Designing a minibinder against ClpS

The target is the ATP-dependent Clp protease adapter protein ClpS from Micrococcaceae.

Target sequence: MSVLTSHDPTAPRAAGPAPGEAVPGGATDTAVLERPREDLALDRPWNVVVWNDPVNLMSYVAYVFRTHFGYSESRAHRLMLEVHERGRSVVATGTREKAELHVGAMHGYGLWATLEQAED

Starting binder sequence: MPGMTLREFEALFRRFVRRSQEPLRILRAQGASARLIRSQKAFYRRKLERLKRLRREIRRRER

All structures and outcomes here are computed predictions, and none has been tested in the laboratory.

Q: What does M1F/F43A do to the starting binder?

A: It is predicted to strengthen binding greatly, and this candidate becomes the parent sequence. Binder Phe43 lies against target His107, Gly110, Leu111 and Trp112, whereas alanine meets only Gly110. The new Phe1 just grazes target Pro54. Binder Glu22, Pro23 and Ile26 now reach target Trp51, although some contacts elsewhere lapse. Removing the bulky ring may let the helices settle differently, but neither replacement is tested alone.

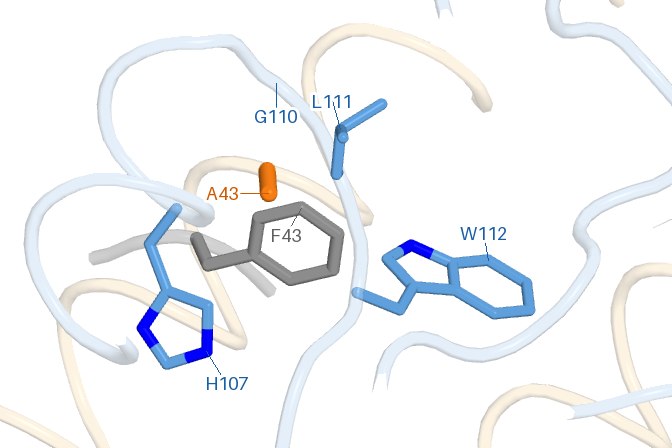
F43A beside target His107, Gly110, Leu111 and Trp112, with the old side chain gray, the new one orange and target residues blue. Throughout, dashed lines are the polar contacts of just the one model drawn; a bond that most other predictions lack is treated as absent in the text.

Q: How does L12R/E22D/I26F/L51K fare?

A: Computed binding goes down sharply, so the parent sequence stays. In the parent, binder Leu12 and Leu51 cover target Pro54 and Val55, while binder Glu22 and Ile26 rest on target Trp51. The candidate cannot be placed reliably, so its contacts are unknown. Putting charges against a nonpolar patch is one possible cause.

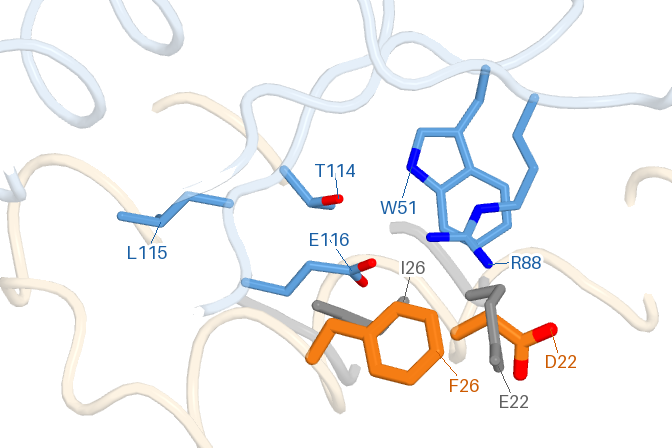
I26F and E22D, with target Trp51, Thr114 and nearby residues.

Q: What about F16V alone?

A: Predicted binding is essentially unchanged, and the replacement is not kept. Valine retains the phenylalanine's contacts with target Pro54 and Trp112 but gives up Asp53 and Val55, while binder Arg15 picks up target Pro54. A smaller hydrophobic group appears sufficient in this setting.

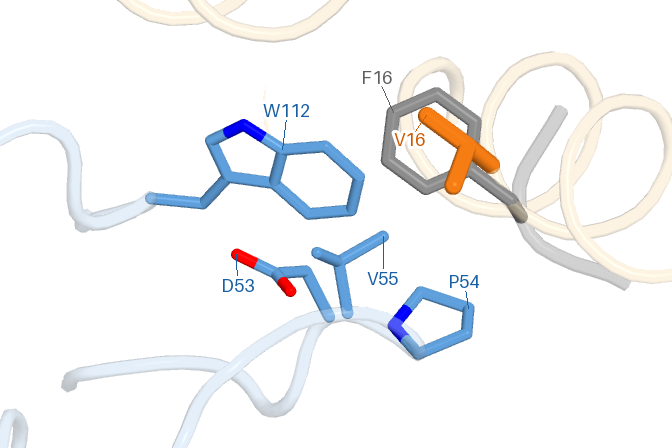
F16V among target Asp53, Pro54, Val55 and Trp112.

Q: What follows from Q40T?

A: The candidate is a much poorer predicted binder and is set aside. Binder Gln40 lies against target His107 and Trp112 and hydrogen-bonds to His107 and the backbone of Ala113. Threonine holds on to His107 only, and binder Glu22 and Pro23 lose target Trp51. The short, branched side chain probably cannot span this site.

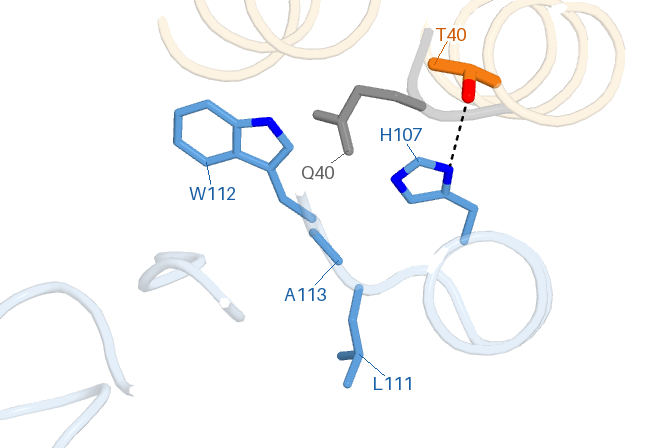
Q40T with target His107, Leu111, Trp112 and Ala113.

Q: And Q40Y, at the same position?

A: Computed binding goes up by a large margin, and Tyr40 joins the parent sequence. Tyrosine lacks the glutamine's side-chain hydrogen bonds, yet it still contacts target His107 and Trp112, and its backbone still bonds to His107. Binder Leu36 and Ala43 also gain target His107, and binder Arg19 regains target Trp112. Taken with threonine, this suggests that reach and a broad packing surface matter more here than the amide's bonds.

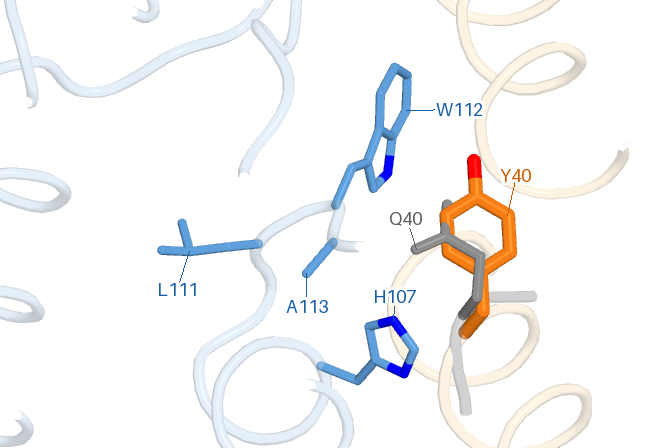
Q40Y with target His107, Leu111, Trp112 and Ala113.

Q: Which way does S20G/E22R/Y44V/K47Q go?

A: It is computed to be favorable, and all four replacements are carried forward. Binder Lys47 forms a salt bridge with target Asp53, whereas glutamine hydrogen-bonds to both Asp53 and Trp112 and stays against Val55. Binder Arg22 keeps the contact with target Trp51. Binder Gly20 has less contact with target Trp112 than serine does, and position 44 only brushes that ring either way. Gln47 is a plausible contributor, though its share cannot be separated.

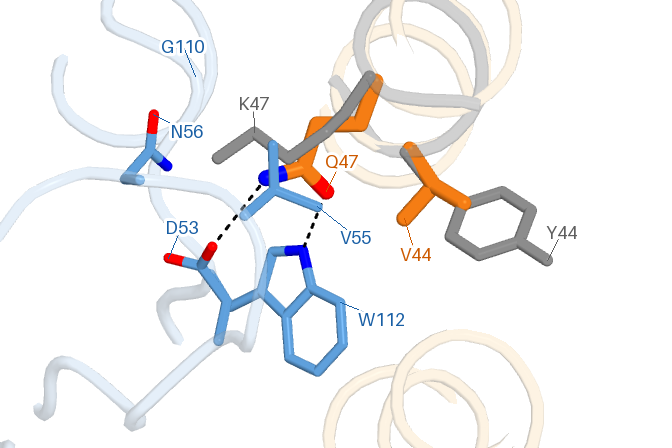
K47Q and Y44V near target Asp53, Val55 and Trp112.

Q: What is the effect of R15L/S39T/Y40D/R46Q?

A: It is predicted to weaken binding, and the parent sequence stands. Binder Leu15 and Thr39 preserve their predecessors' contacts. However, binder Asp40 loses the tyrosine's contact with target Trp112, and binder Gln46 lacks the arginine's hydrogen bond to the backbone of target His107. These losses may outweigh the hydrogen bonds gained elsewhere.

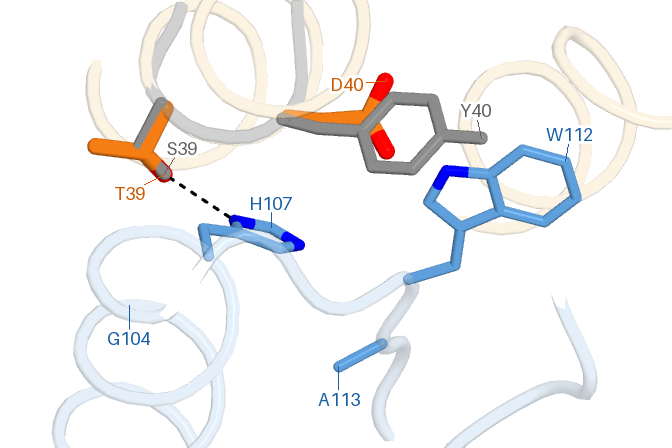
Y40D and S39T with target Gly104, His107, Trp112 and Ala113.

Q: How does the single replacement P23N compare?

A: It is computed to be strongly unfavorable and is dropped. Binder Pro23 sits against target Trp51 and Trp112, while asparagine exchanges Trp112 for Thr114. Binder Arg22 and Ile26 also come away from target Trp51. Although proline often disrupts helices, its compact nonpolar ring, or the bend it can introduce, seems to suit these tryptophans.

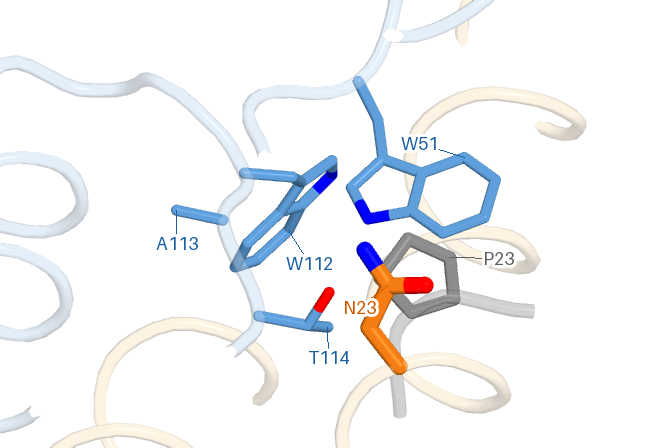
P23N beside target Trp51, Trp112 and Thr114.

Q: What happens with R15Y/F16L/L27A/L51F?

A: Computed binding falls steeply, so the parent sequence is retained. Binder positions 15, 27 and 51 let go of target Pro54, Thr114 and Val55, respectively. Binder Leu16 keeps target Pro54 but loses Val55 and Trp112. Since valine is tolerated at 16 in an earlier parent, the cost may come from the combined losses more than from shrinking that residue.

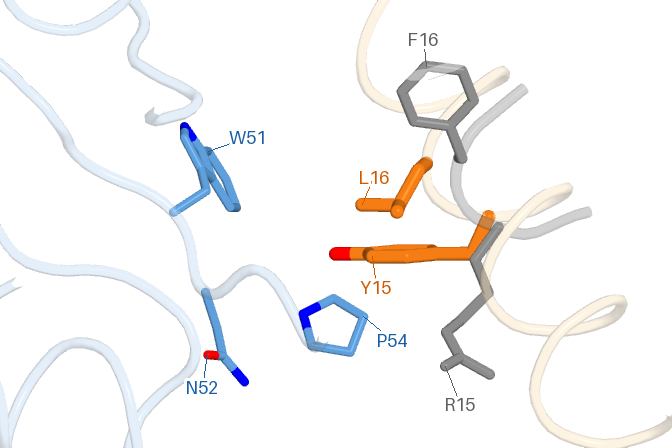
F16L and R15Y near target Trp51, Asn52 and Pro54, with the old binder overlaid on the new pose.

Q: Where does L12R/R15S/P23V/L27Y lead?

A: To a far poorer predicted binder, which is not kept. In the parent, binder Leu12 and Arg15 meet target Pro54, binder Pro23 meets the target tryptophans, and binder Leu27 meets target Thr114. No dependable arrangement emerges for the candidate, so new contacts cannot explain the result. Both candidates containing L12R behave this way, but each carries other replacements.

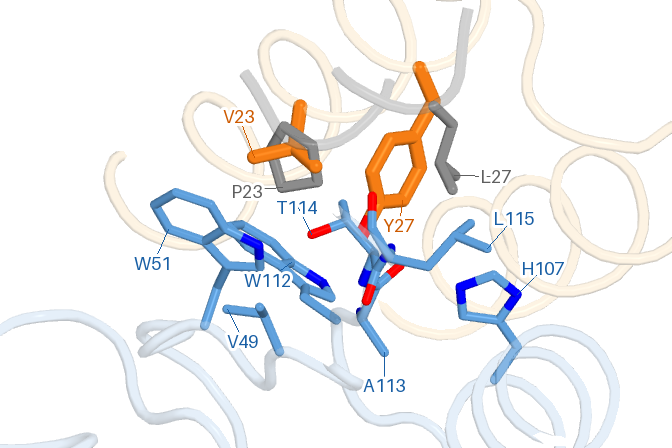
L27Y and P23V near target Trp51, Trp112 and Thr114, with the candidate overlaid on the parent's pose.

Q: What does G20S/Q21K/A43N/Q47R change?

A: Computed binding stays about level, and the parent sequence remains. Binder Asn43 adds hydrogen bonds to the backbone of target His107 and Leu111. Binder Arg47 trades the glutamine's contacts for a salt bridge with target Asp53 and a bond to the Gly110 backbone. Binder Ser20 rests on target Trp112, while position 21 stays out of the interface. New polar bonds may do little more than repay the cost of displacing water.

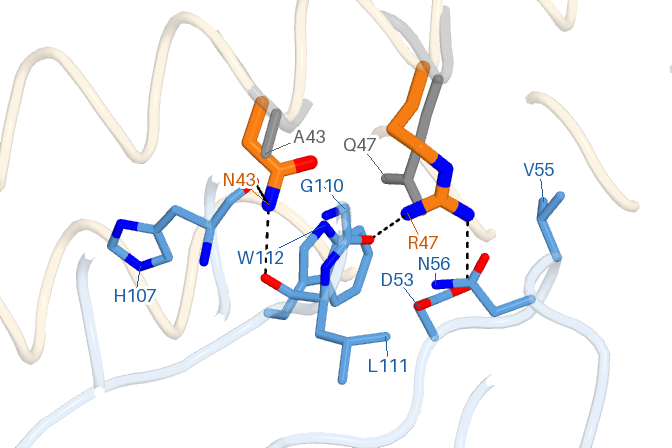
Q47R and A43N with target Asp53, His107, Gly110 and Leu111.

Q: How about F16I/R19V/Y40H/R50F?

A: This candidate is a poorer predicted binder and is passed over. Binder Ile16, Val19 and His40 keep the same target partners as the residues they replace. Binder Phe50 loses the arginine's faint contact with target Val55 and Asn56, and binder Leu51 also leaves target Val55. These modest differences do not identify a clear cause.

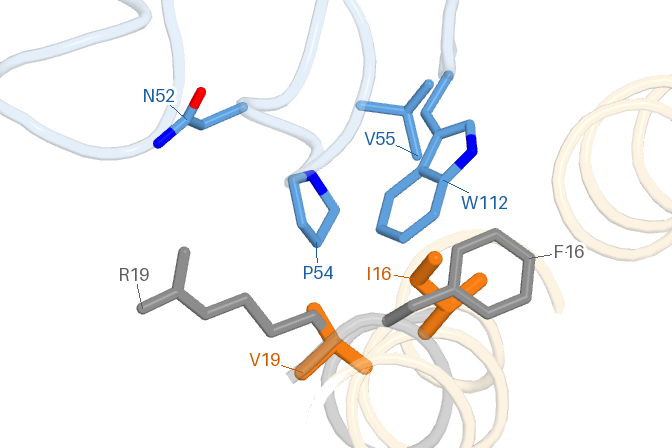
F16I and R19V with target Asn52, Pro54, Val55 and Trp112.

Q: What comes of A43D/L51A?

A: It is predicted to weaken binding greatly, and neither replacement is kept. Binder Ala51 no longer reaches target Val55, and binder Gln47 loses its bond to target Asp53. Binder Asp43 lies against target His107 and Gly110 without a hydrogen bond. Either the missing hydrophobic contact or an unpartnered charge near backbone oxygens could be responsible.

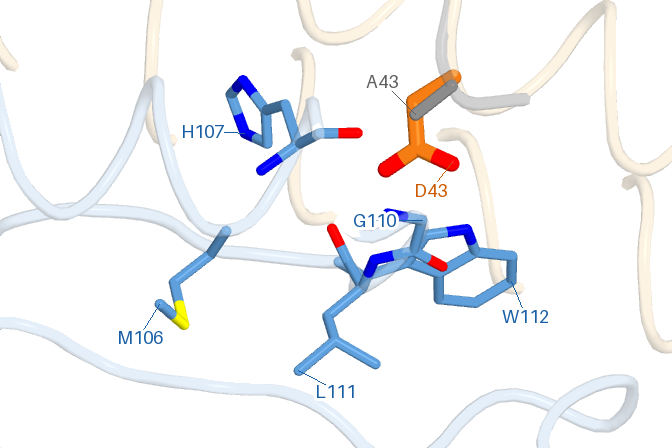
A43D beside target His107, Gly110 and Leu111.

Q: How does L12M/G20M/I26F/Q30T turn out?

A: Computed binding goes down a long way, leaving the parent sequence in place. The binder's new methionines contact target Pro54 and Trp112, but binder Phe26 loses the isoleucine's hold on target Trp51 and Thr114. Binder Thr30 merely skims target Arg96, where glutamine has a backbone hydrogen bond as well as contact with target Glu116. The whole binder shifts, perhaps to accommodate the added bulk.

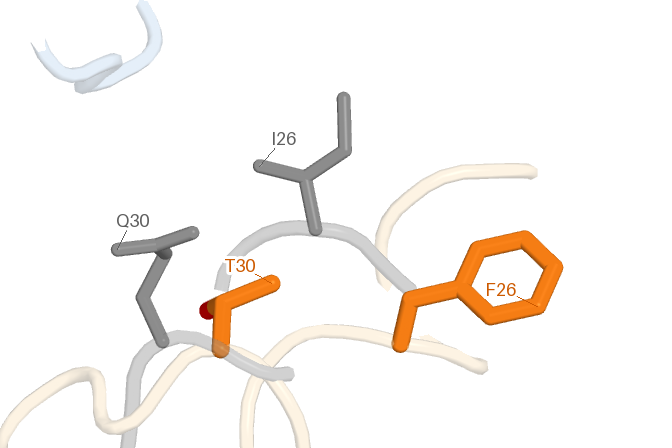
Q30T and I26F, with the old binder overlaid on the new pose and no target residue near enough to draw.

Q: What does F16I/Q30A/L36I/R46E bring?

A: It is computed to be highly unfavorable and is discarded. Binder Leu36 spans target Glu100, Val103 and His107, but isoleucine, which branches closer to the backbone, reaches only Glu100. Binder Glu46 loses the arginine's bond to the target His107 backbone. Binder Ile16 keeps its partners, while Ala30 retains the bond to target Arg96 but loses Glu116. A looser grip around target His107 is a reasonable explanation.

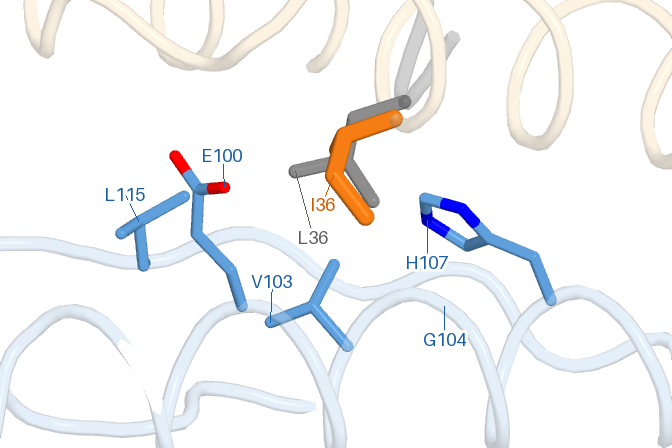
L36I with target Glu100, Val103 and His107.

Q: And I26M/L27M/A43N/L51A?

A: The result is a much poorer predicted binder, so the parent sequence holds. Binder Met26 loses target Trp51 and Thr114, and binder Ala51 has only marginal contact with target Pro54 and Val55. Binder Met27 adds target Leu115, and binder Asn43 bonds to the target Leu111 backbone, but these gains apparently cannot offset the lost packing.

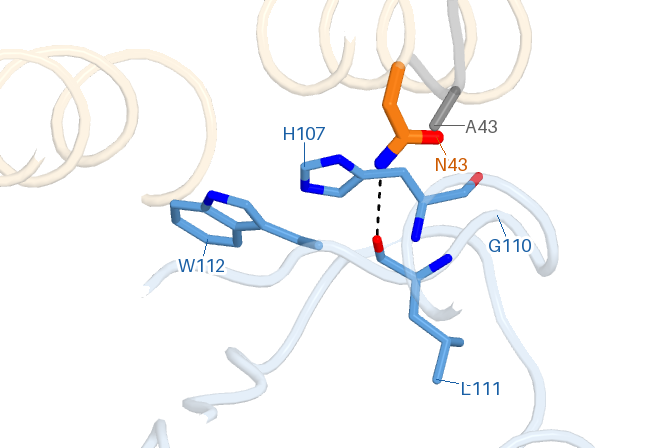
A43N beside target His107, Gly110, Leu111 and Trp112.

Q: What does L12A/R15A do?

A: It is predicted to weaken binding and is not adopted. Binder Leu12 and Arg15 both lean on target Pro54, and neither alanine makes a lasting contact. Binder Arg19 gains a bond to the backbone of target Asn52, seemingly too little to make up for the reduced cover on the proline.

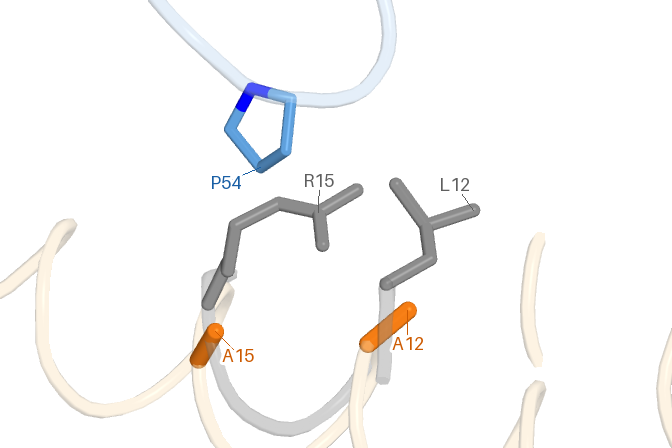
L12A and R15A with target Pro54.

The best design overall carries M1F/S20G/E22R/Q40Y/F43A/Y44V/K47Q. It is a far better predicted binder than the starting sequence, and its interface is modelled with confidence.

Final sequence: FPGMTLREFEALFRRFVRRGQRPLRILRAQGASARLIRSYKAAVRRQLERLKRLRREIRRRER

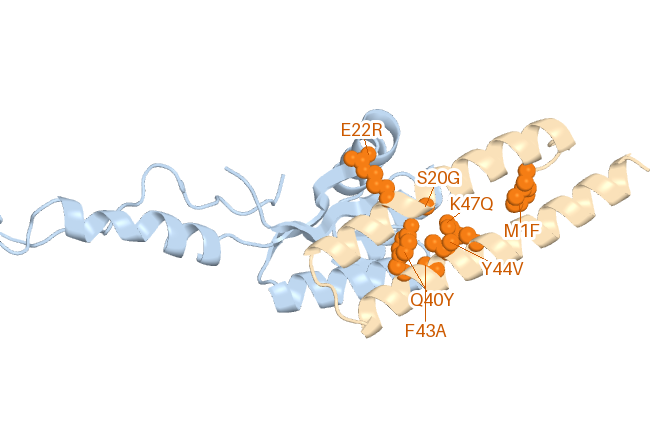
The final complex, with the target pale blue, the binder pale orange and side chains that differ from the start as orange spheres.

The predictions favor a binder whose two helices cover target Trp51, Pro54, Val55, His107 and Trp112. The clearest evidence comes from single replacements. At binder position 40, tyrosine spanning target His107 and Trp112 does much better than glutamine, and threonine much worse. At binder position 23, proline against the target tryptophans is strongly preferred to asparagine.

The other preferences rest mostly on grouped replacements and are less certain. They favor aliphatic side chains at binder positions 12, 26, 27, 36 and 51, and a hydrophobic one at 16 that need not be aromatic. They also favor binder Arg46 reaching the target His107 backbone, and a residue at 47, such as glutamine, that can bond to target Asp53. Binder position 43 appears to suit something small and uncharged.

The predictions disfavor short side chains at binder positions 40 and 51, charges at 12 and 51, acids at 43 and 46, and exchanging Ile26 for phenylalanine or methionine. Against this target, added hydrogen bonds seldom appear to compensate for lost nonpolar packing.